# Engineering an antibody Fv against GreA

The target is transcription elongation factor GreA from Candidatus Uhrbacteria.

Target sequence: MATYLSAEAFEQMKIELEHRKKIIRREISEKILHAKEMGDLSENFEYQTAKEEQSLNETRIMEIESILYDVVLVKNSQGASRIALGTTFIVETEGKKKTYSLVGSNEANPLEGKISNESPIGIAFLDKKKGDKVEFEAPSGVIKYTILDIF

Starting Fv, with VH and VL each numbered sequentially: VH: QVQLQQSGPRLVRPSQTLSLTCAISGDSITSRAVAWSWIRQSPSRGLEWLGRTFYVRSWKDDYAVSVKSRITVNPDTSRNQFTLQLNSVTPEDTALYYCAREDTNKTDGSNYIAYWGQGTLVTVSS VL: QSALTQPASVSGSPGQSITISCTGTSSDVGGSDAISWYQQHPDKAPKVLLYEVSKRASGVSSRFSGSKSGNTASLTISGLQAEDQADYHCSSGDHITPPVFGGGTKLTVL

Folding the sequences together gives this model.
Amino acid sequence: MATYLSAEAFEQMKIELEHRKKIIRREISEKILHAKEMGDLSENFEYQTAKEEQSLNETRIMEIESILYDVVLVKNSQGASRIALGTTFIVETEGKKKTYSLVGSNEANPLEGKISNESPIGIAFLDKKKGDKVEFEAPSGVIKYTILDIF
Amino acid sequence: QVQLQQSGPRLVRPSQTLSLTCAISGDSITSRAVAWSWIRQSPSRGLEWLGRTFYVRSWKDDYAVSVKSRITVNPDTSRNQFTLQLNSVTPEDTALYYCAREDTNKTDGSNYIAYWGQGTLVTVSS
Amino acid sequence: QSALTQPASVSGSPGQSITISCTGTSSDVGGSDAISWYQQHPDKAPKVLLYEVSKRASGVSSRFSGSKSGNTASLTISGLQAEDQADYHCSSGDHITPPVFGGGTKLTVL
């Protein structure tokens, strides 16, 4: 069960994870130490607040690590010259034009032209560029595509 | 006359492999413009296409995403038959299983299920 | 889970015409000529009736006809007969799109 993120969202999560591990953890540890140095007569509230912050931070860290462990990147097709996950492209076959989008399996709807990156036809289009010719072996025989445009 | 005759066990225990065989008469498993597929039917899911094998320049397979990690469809040209293997079954795999021949039209690529086997009810239970 | 929506049941009297619908999204049915229909009597395997929207399979009565308009494919049975009582399934699929089936329609002949 994969989580799908754009490359930008993936980088933001990695940045957040590092910040929480390296900066926020240290800040919270210092708050806990400060509360302890004030002794038993000082604010139990300050210590309890710091411990709550610690719990929330560690929970978020675990959440982000879980997401990143099982992530599949979806590339933004703007500026891309090659077919990848998230790309919409136009092909020609037997004189007819067809529009497809390469999507994750959870979003696949081949009847809408949304083909899974895990399907045989999706794999055949991966990493192809405008002008490329693609052969696909179907039960009907070998089908030839020419990539006309990528968005 | 094309006929598809199924065989295989009707009871399979959870975590085991379901294995069914479909024997073809009146046609060759290497015939062009066809595919050899497995379809199952249950009250909760209706008809569900599982996968197919077909011969173009070599043997090719297509599998439904829902079972892709567990399914294999194997041709056997010497016996003119093909098999279904579904690994790690659970009670949710209990269904009526059909083998089938898909016919296709080369010019538009459409296909339909032209011939169906008689069906095999497989129960997955302890 | 069915990607194609069919009514759960329809009924008609002998001699009437009935229509069974099969509805998809705007590109599911409207963009595809790979629609097929299957008849399934109790305890029997399905049998193909129509393919490519409206082409009848060999041996199928001309009482069965098919059409498509917008996002809906239709199976029409004219001159309804008792033996037409069965389940009817629509399907869409081609060389790229593995077959998907509708949920099925139970036809009752009154």
């Amino acid at each position: 069960m994969a989580t799908y993120l754009s490359a930008e969202a993936f980088e933001q999560m990695k940045i957040e994870l590092e910040h929480r591990k390296k900066i926020i953890r240290r800040e919270i540890s210092e708050k806990i130490l400060h509360a302890k140095e004030m002794g038993d007569l000082s604010e139990n509230f300050e210590y309890q607040t710091a411990k709550e912050e610690q719990s929330l931070n560690e929970t978020r860290i675990m959440e982000i690590e879980s997401i990143l462990y099982d992530v599949v990147l979806v590339k933004n097709s703007q500026g891309a010259s090659r077919i990848a996950l998230g790309t919409t492209f136009i092909v020609e076959t037997e004189g007819k034009k067809k529009t497809y989008s390469l999507v994750g399996s959870n979003e696949a709807n081949p009847l809408e032209g949304k083909i899974s990156n895990e399907s045989p036809i999706g794999i055949a289009f991966l990493d192809k560029k405008k002008g490329d010719k693609v052969e696909f072996e179907a039960p009907s025989g070998v089908i030839k595509y020419t990539i006309l445009d990528i968005f | 006359q094309v006929q598809l005759q199924q065989s295989g066990p009707r009871l399979v225990r959870p975590s085991q492999t379901l294995s069914l065989t479909c024997a073809i008469s009146g046609d060759s498993i290497t015939s062009r413009a066809v595919a050899w597929s497995w379809i199952r039917q249950s009250p909760s899911r209706g008809l569900e296409w599982l996968g197919r094998t077909f011969y173009v320049r070599s043997w090719k397979d297509d599998y439904a995403v829902s079972v892709k990690s567990r399914i294999t469809v194997n041709p056997d040209t010497s016996r003119n038959q093909f098999t279904l293997q579904l690994n790690s079954v659970t009670p949710e795999d209990t269904a009526l299983y059909y083998c089938a021949r898909e016919d296709t039209n080369k010019t538009d690529g459409s296909n339909y299920i032209a011939y169906w086997g008689q069906g095999t009810l497989v129960t997955v239970s302890s | 889970q069915s990607a194609l929506t069919q009514p759960a049941s329809v009924s008609g009297s002998p001699g009437q015409s009935i229509t069974i619908s099969c509805t998809g999204t705007s590109s599911d049915v409207g963009g595809s000529d790979a629609i097929s229909w299957y008849q399934q009597h109790p305890d029997k395997a399905p049998k193909v009736l129509l393919y490519e929207v409206s082409k009848r399979a060999s041996g199928v009565s001309s009482r069965f006809s098919g059409s498509k308009s917008g996002n809906t494919a239709s199976l029409t049975i004219s001159g309804l007969q008792a033996e037409d009582q069965a389940d009817y399934h629509c399907s869409s699929g081609d060389h790229i799109t593995p077959p998907v089936f509708g949920g099925g329609t139970k036809l009752t002949v009154l």

Every structure and effect described here is a computed prediction, and nothing has been measured in the laboratory.

## The target's P139 loop and L111 helix

The first mutant changes VH A to S at position 33 and VH's partner chain, VL, from H to E at position 95. As a result, predicted affinity is gained. VL H95 hydrogen-bonds to target Y145, whereas the glutamate, in a shifted pose, bonds to the backbone and side chain of target S140 and lies against P139. VH S33 makes a backbone hydrogen bond to target P139, which alanine only grazes. This mutant becomes the reference, the design on which further mutations are built and judged.

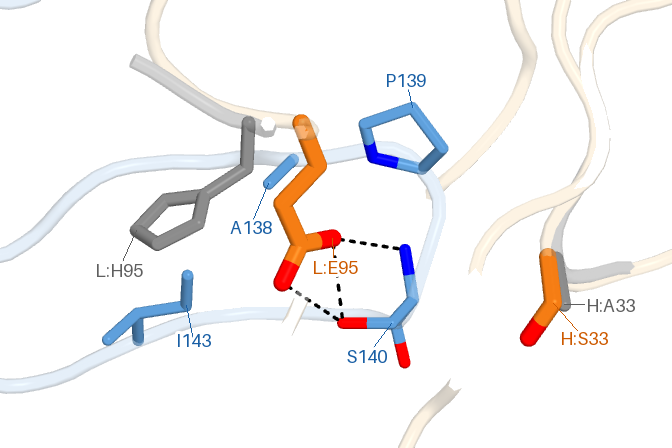
VL H to E at position 95 and VH A to S at position 33, with old side chains gray, new ones orange, and target A138, P139, S140 and I143 blue. Dashes in these pictures mark polar contacts in a single prediction; the description keeps to bonds found in a majority of the models.

If VL D to W at position 28 and I to L at position 35 are introduced, the predicted verdict is improved binding. The aspartate has no steady partner, but tryptophan rests against target L111 and E112, and VL S26 and V29 gain hydrogen bonds to that helix. Either residue at VL 35 touches target L111, so the broad ring is the likelier contributor. Both mutations join the reference.

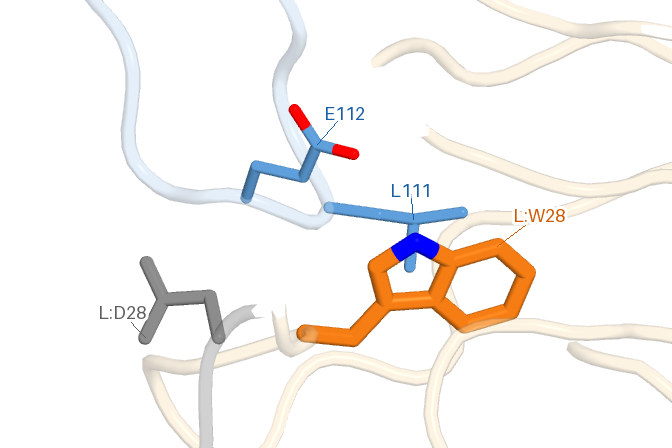
VL D to W at position 28, with target L111 and E112.

For VH K to H at position 60 with VL W to Y at position 28, the computed call is that binding is sharply down. No reliable pose emerges. A shorter, mostly neutral histidine probably cannot replace the lysine's salt bridge to target E137, and tyrosine may cover the helix less well.

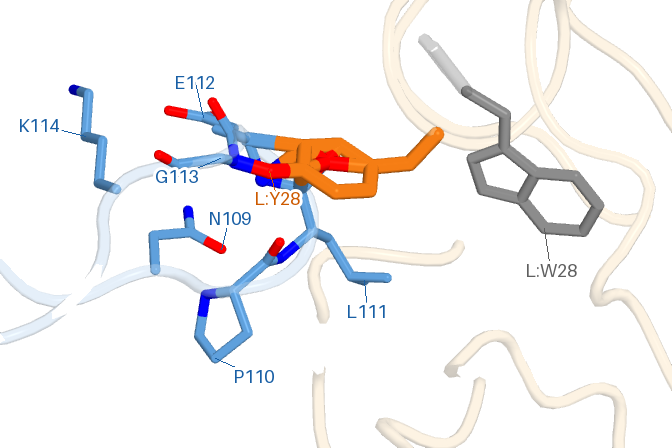
VL W to Y at position 28, with target N109 through K114.

A mutant with VL W to D at position 28, A to L at position 34, E to F at position 95 and T to R at position 97 is modelled as a much worse binder than the reference. Its placement is uncertain, so blame cannot be assigned, although it gives up both the ring on target L111 and the side chain that bonds to target S140.

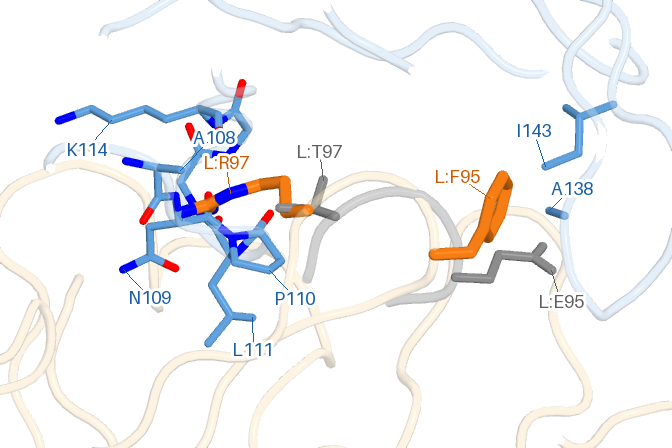
VL E to F at position 95 and T to R at position 97, with target A108 through K114, A138 and I143.

As a result of VL W to V at position 28 and L to M at position 35, predicted affinity is lost. Methionine still meets target L111, but valine seems too short to hold the helix. The pose moves, and VL loses hydrogen bonds to target K114 and N109.

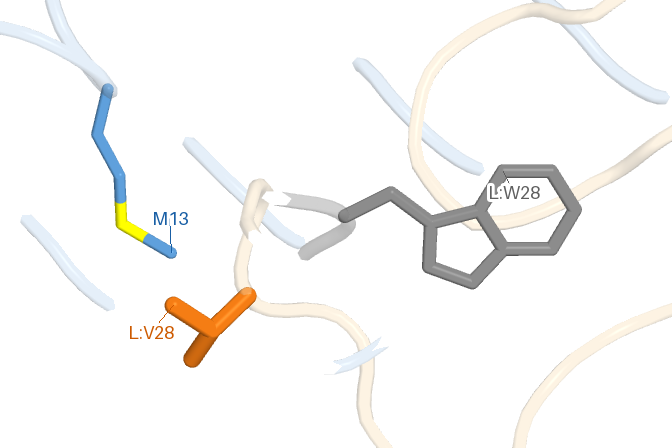
VL W to V at position 28, with target M13.

## The target's E137 strand and neighboring surfaces

If VH F to V at position 54 and VL A to V at position 34 are introduced, binding is expected to be severely impaired. The phenylalanine spans target E137, A138 and P139, while valine reaches only P139. VL V34 adds contact with target P110 and L111, apparently without making up the difference.

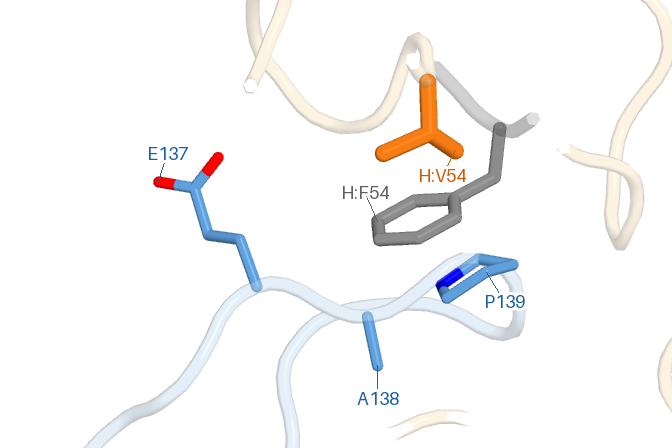
VH F to V at position 54, with target E137, A138 and P139.

Here is the call for VH K to L at position 60 with VL I to Y at position 96: predicted binding is far down. The complex cannot be modelled with confidence. Leucine has no charge to pair with target E137, and tyrosine may be too bulky for the isoleucine's place among target Y100, I121 and F136.

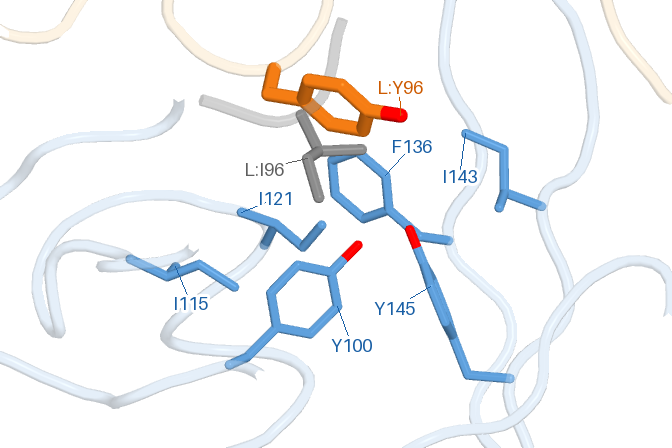
VL I to Y at position 96, with target Y100, I115, I121, F136, I143 and Y145.

The mutant carrying VH S to G at position 33 and VL E to F at position 95 looks, in prediction, much weaker than the reference. Without a dependable pose, the cause is an inference: phenylalanine cannot reproduce the hydrogen bonds to target S140, and glycine may loosen the VH loop beside target P139.

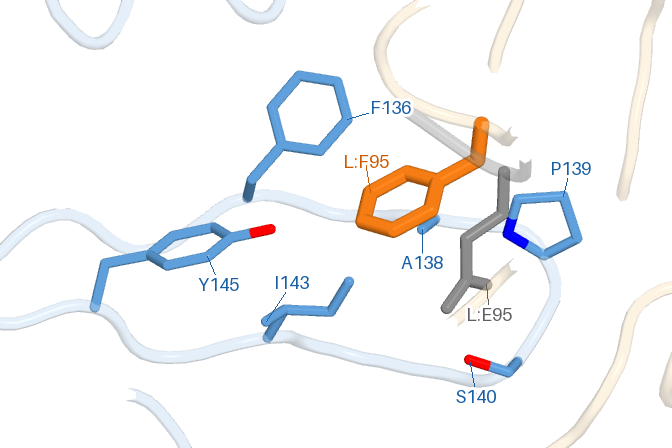
VL E to F at position 95, with target residues including A138, P139 and S140.

With VH S to V at position 33 and D to A at position 108, plus VL S to K at position 27 and W to M at position 28, much predicted affinity is lost. VH V33 keeps the backbone bond to target P139, VH A108 gives up only a faint contact with target K98, and VL K27 gains a bond to the target T99 backbone. However, VL M28 reaches target L111 without E112, and VL T25 loses its backbone bond to that glutamate, which may outweigh the gains.

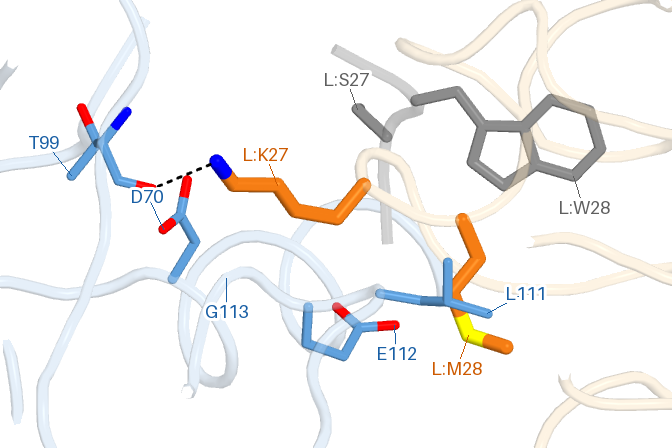
VL S to K at position 27 and W to M at position 28, with target residues including T99, L111 and E112.

If VH F to W at position 54 and T to E at position 107 accompany VL A to G at position 34 and I to L at position 96, the computed verdict is improved binding. VH W54 still covers target A138 and P139 and adds a hydrogen bond to the E137 backbone, which a phenyl ring cannot offer. VL L96 keeps the same hydrophobic partners, VL G34 still skims target L111, and VH E107 has no stable contact. In the shifted pose, VL S32 gains a backbone bond to target P110 while VL V29 leaves the helix. The contributions cannot be separated, and all four mutations enter the reference.

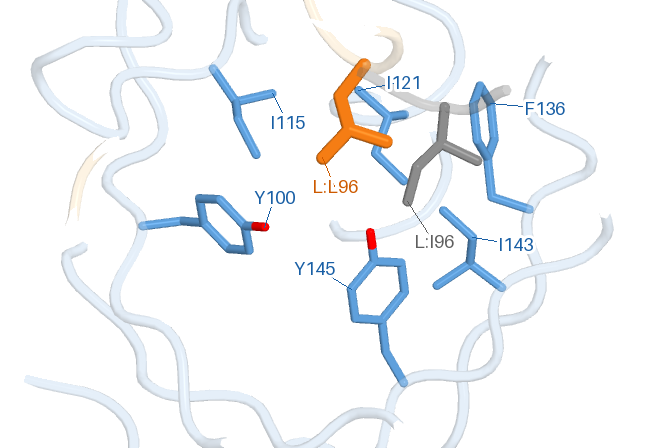
VL I to L at position 96, with target residues including Y100, I121 and F136.

## CDR-L1, CDR-L3 and the interface rim

For VL S to M at position 26 with W to Y at position 28, the call is that modelled binding falls steeply. Tyrosine touches target L111 and bonds to N109, but the hydrogen bonds from VL positions 25, 26 and 28 to target E112 disappear. Methionine also forfeits the serine's bond to target K114.

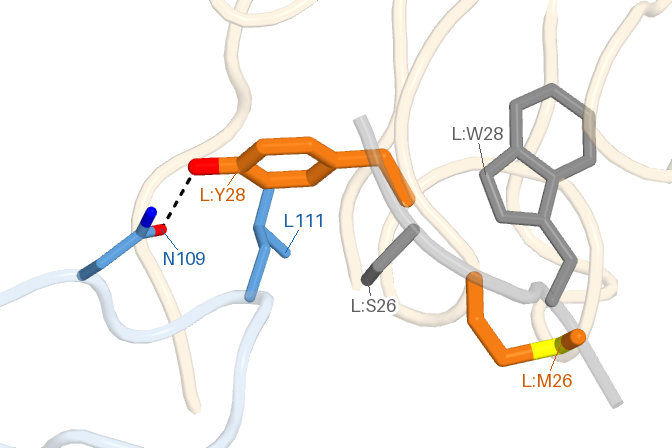
VL S to M at position 26 and W to Y at position 28, with target N109 and L111.

The mutant with VL G to P at position 34 and D to S at position 94 is predicted to bind about as well as the reference. Proline settles against target P110 and L111, and serine keeps the aspartate's contact with P110. VL V29 regains its backbone bond to the helix as VL S32 loses its own, suggesting an even trade. Neither mutation is kept.

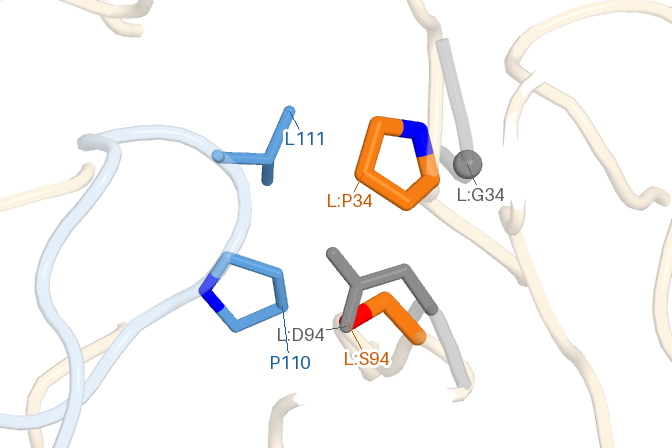
VL G to P at position 34 and D to S at position 94, with target P110 and L111.

As a result of VL D to S at position 94 and E to A at position 95, expected affinity drops greatly. No trustworthy pose is found. Because the serine is tolerated in the preceding mutant, suspicion falls on alanine, whose methyl group cannot hydrogen-bond to target S140.

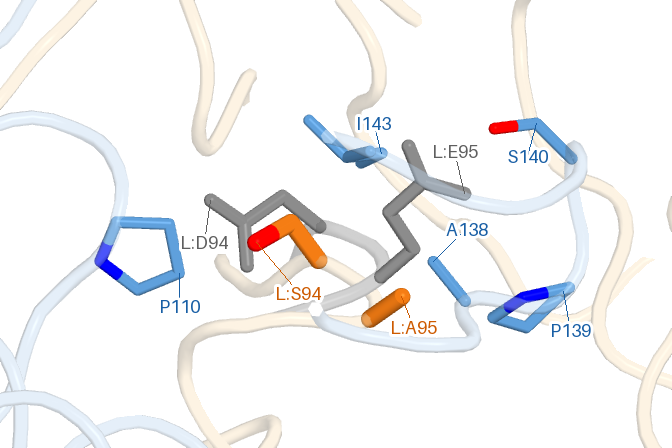
VL E to A at position 95 and D to S at position 94, with target P110, A138, P139, S140 and I143.

If VH V to W at position 56 and VL E to H at position 95 are introduced, the prediction is a large impairment of binding. The pose is again unresolved. Tryptophan may crowd the valine's site by target E137 and G141, while the return to histidine probably sacrifices the bonds to target S140.

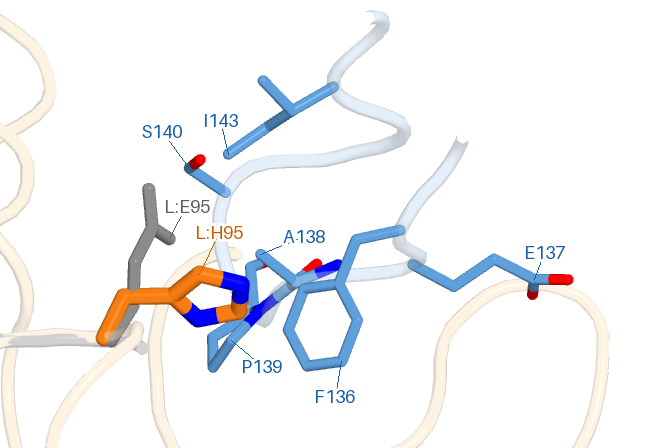
VL E to H at position 95, with target F136 through S140 and I143.

For VL W to D at position 28 with E to Q at position 95, computed binding is sharply down. Glutamine preserves the glutamate's contacts, whereas aspartate only brushes target L111 and puts a negative charge near E112. VL S32 also lets go of target P110. The missing ring is the likelier cause, though the charge at VL 95 may matter too.

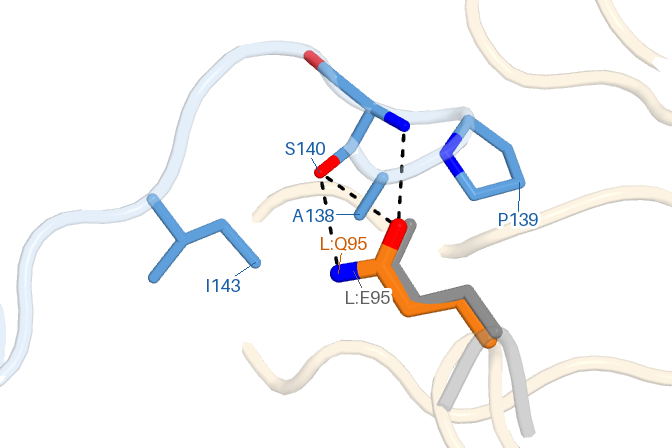
VL E to Q at position 95, with target A138, P139, S140 and I143.

The mutant combining VH D to T at position 108 and VL V to D at position 29 is modelled as a better binder than the reference. The contacts do not explain why: threonine gains only a glancing approach to target K98, and neither residue at VL 29 steadily engages the target. Both mutations are kept.

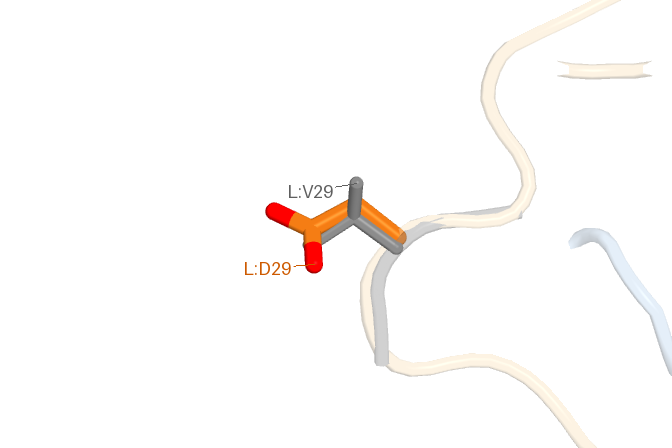
VL V to D at position 29, with no target residue near enough to draw.

## The interface as a whole

This last mutant is the best overall, with far better predicted binding than the starting Fv. It carries VH S33, W54, E107 and T108, and VL W28, D29, G34, L35, E95 and L96.

Final Fv: VH: QVQLQQSGPRLVRPSQTLSLTCAISGDSITSRSVAWSWIRQSPSRGLEWLGRTWYVRSWKDDYAVSVKSRITVNPDTSRNQFTLQLNSVTPEDTALYYCAREDTNKETGSNYIAYWGQGTLVTVSS VL: QSALTQPASVSGSPGQSITISCTGTSSWDGGSDGLSWYQQHPDKAPKVLLYEVSKRASGVSSRFSGSKSGNTASLTISGLQAEDQADYHCSSGDELTPPVFGGGTKLTVL

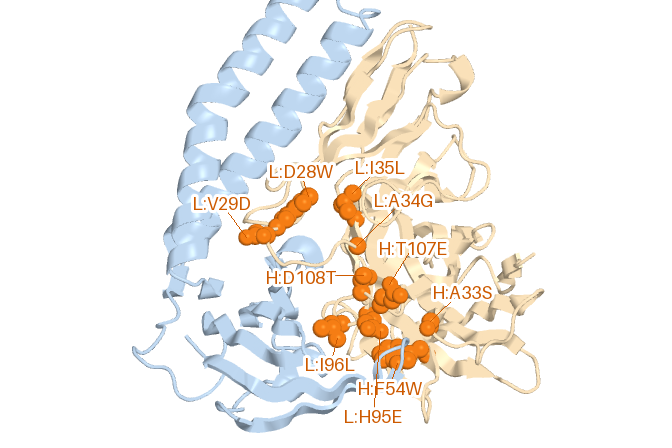
The final complex, with the target pale blue, the binder pale orange and side chains that differ from the start as orange spheres.

Because every mutant combines mutations, preferences at single positions remain inferences. Around target E137 to S140, the predictions favor a hydrogen-bond acceptor, glutamate, at VL 95 and a large aromatic residue, preferably tryptophan, at VH 54. These are supported by a backbone bond from VH 33 and by the positive charges of VH R57 and K60 facing the acidic strand. At target L111 and E112, they favor tryptophan at VL 28 beside small hydroxyl-bearing residues at VL 25 and 26. Against target Y100, I121 and F136, they favor leucine or isoleucine at VL 96.

The predictions disfavor designs that replace VL W28 or E95, shrink VH 54, remove the charge at VH 60, break the hydrogen bonds to target E112, or put bulky rings at VH 56 or VL 96.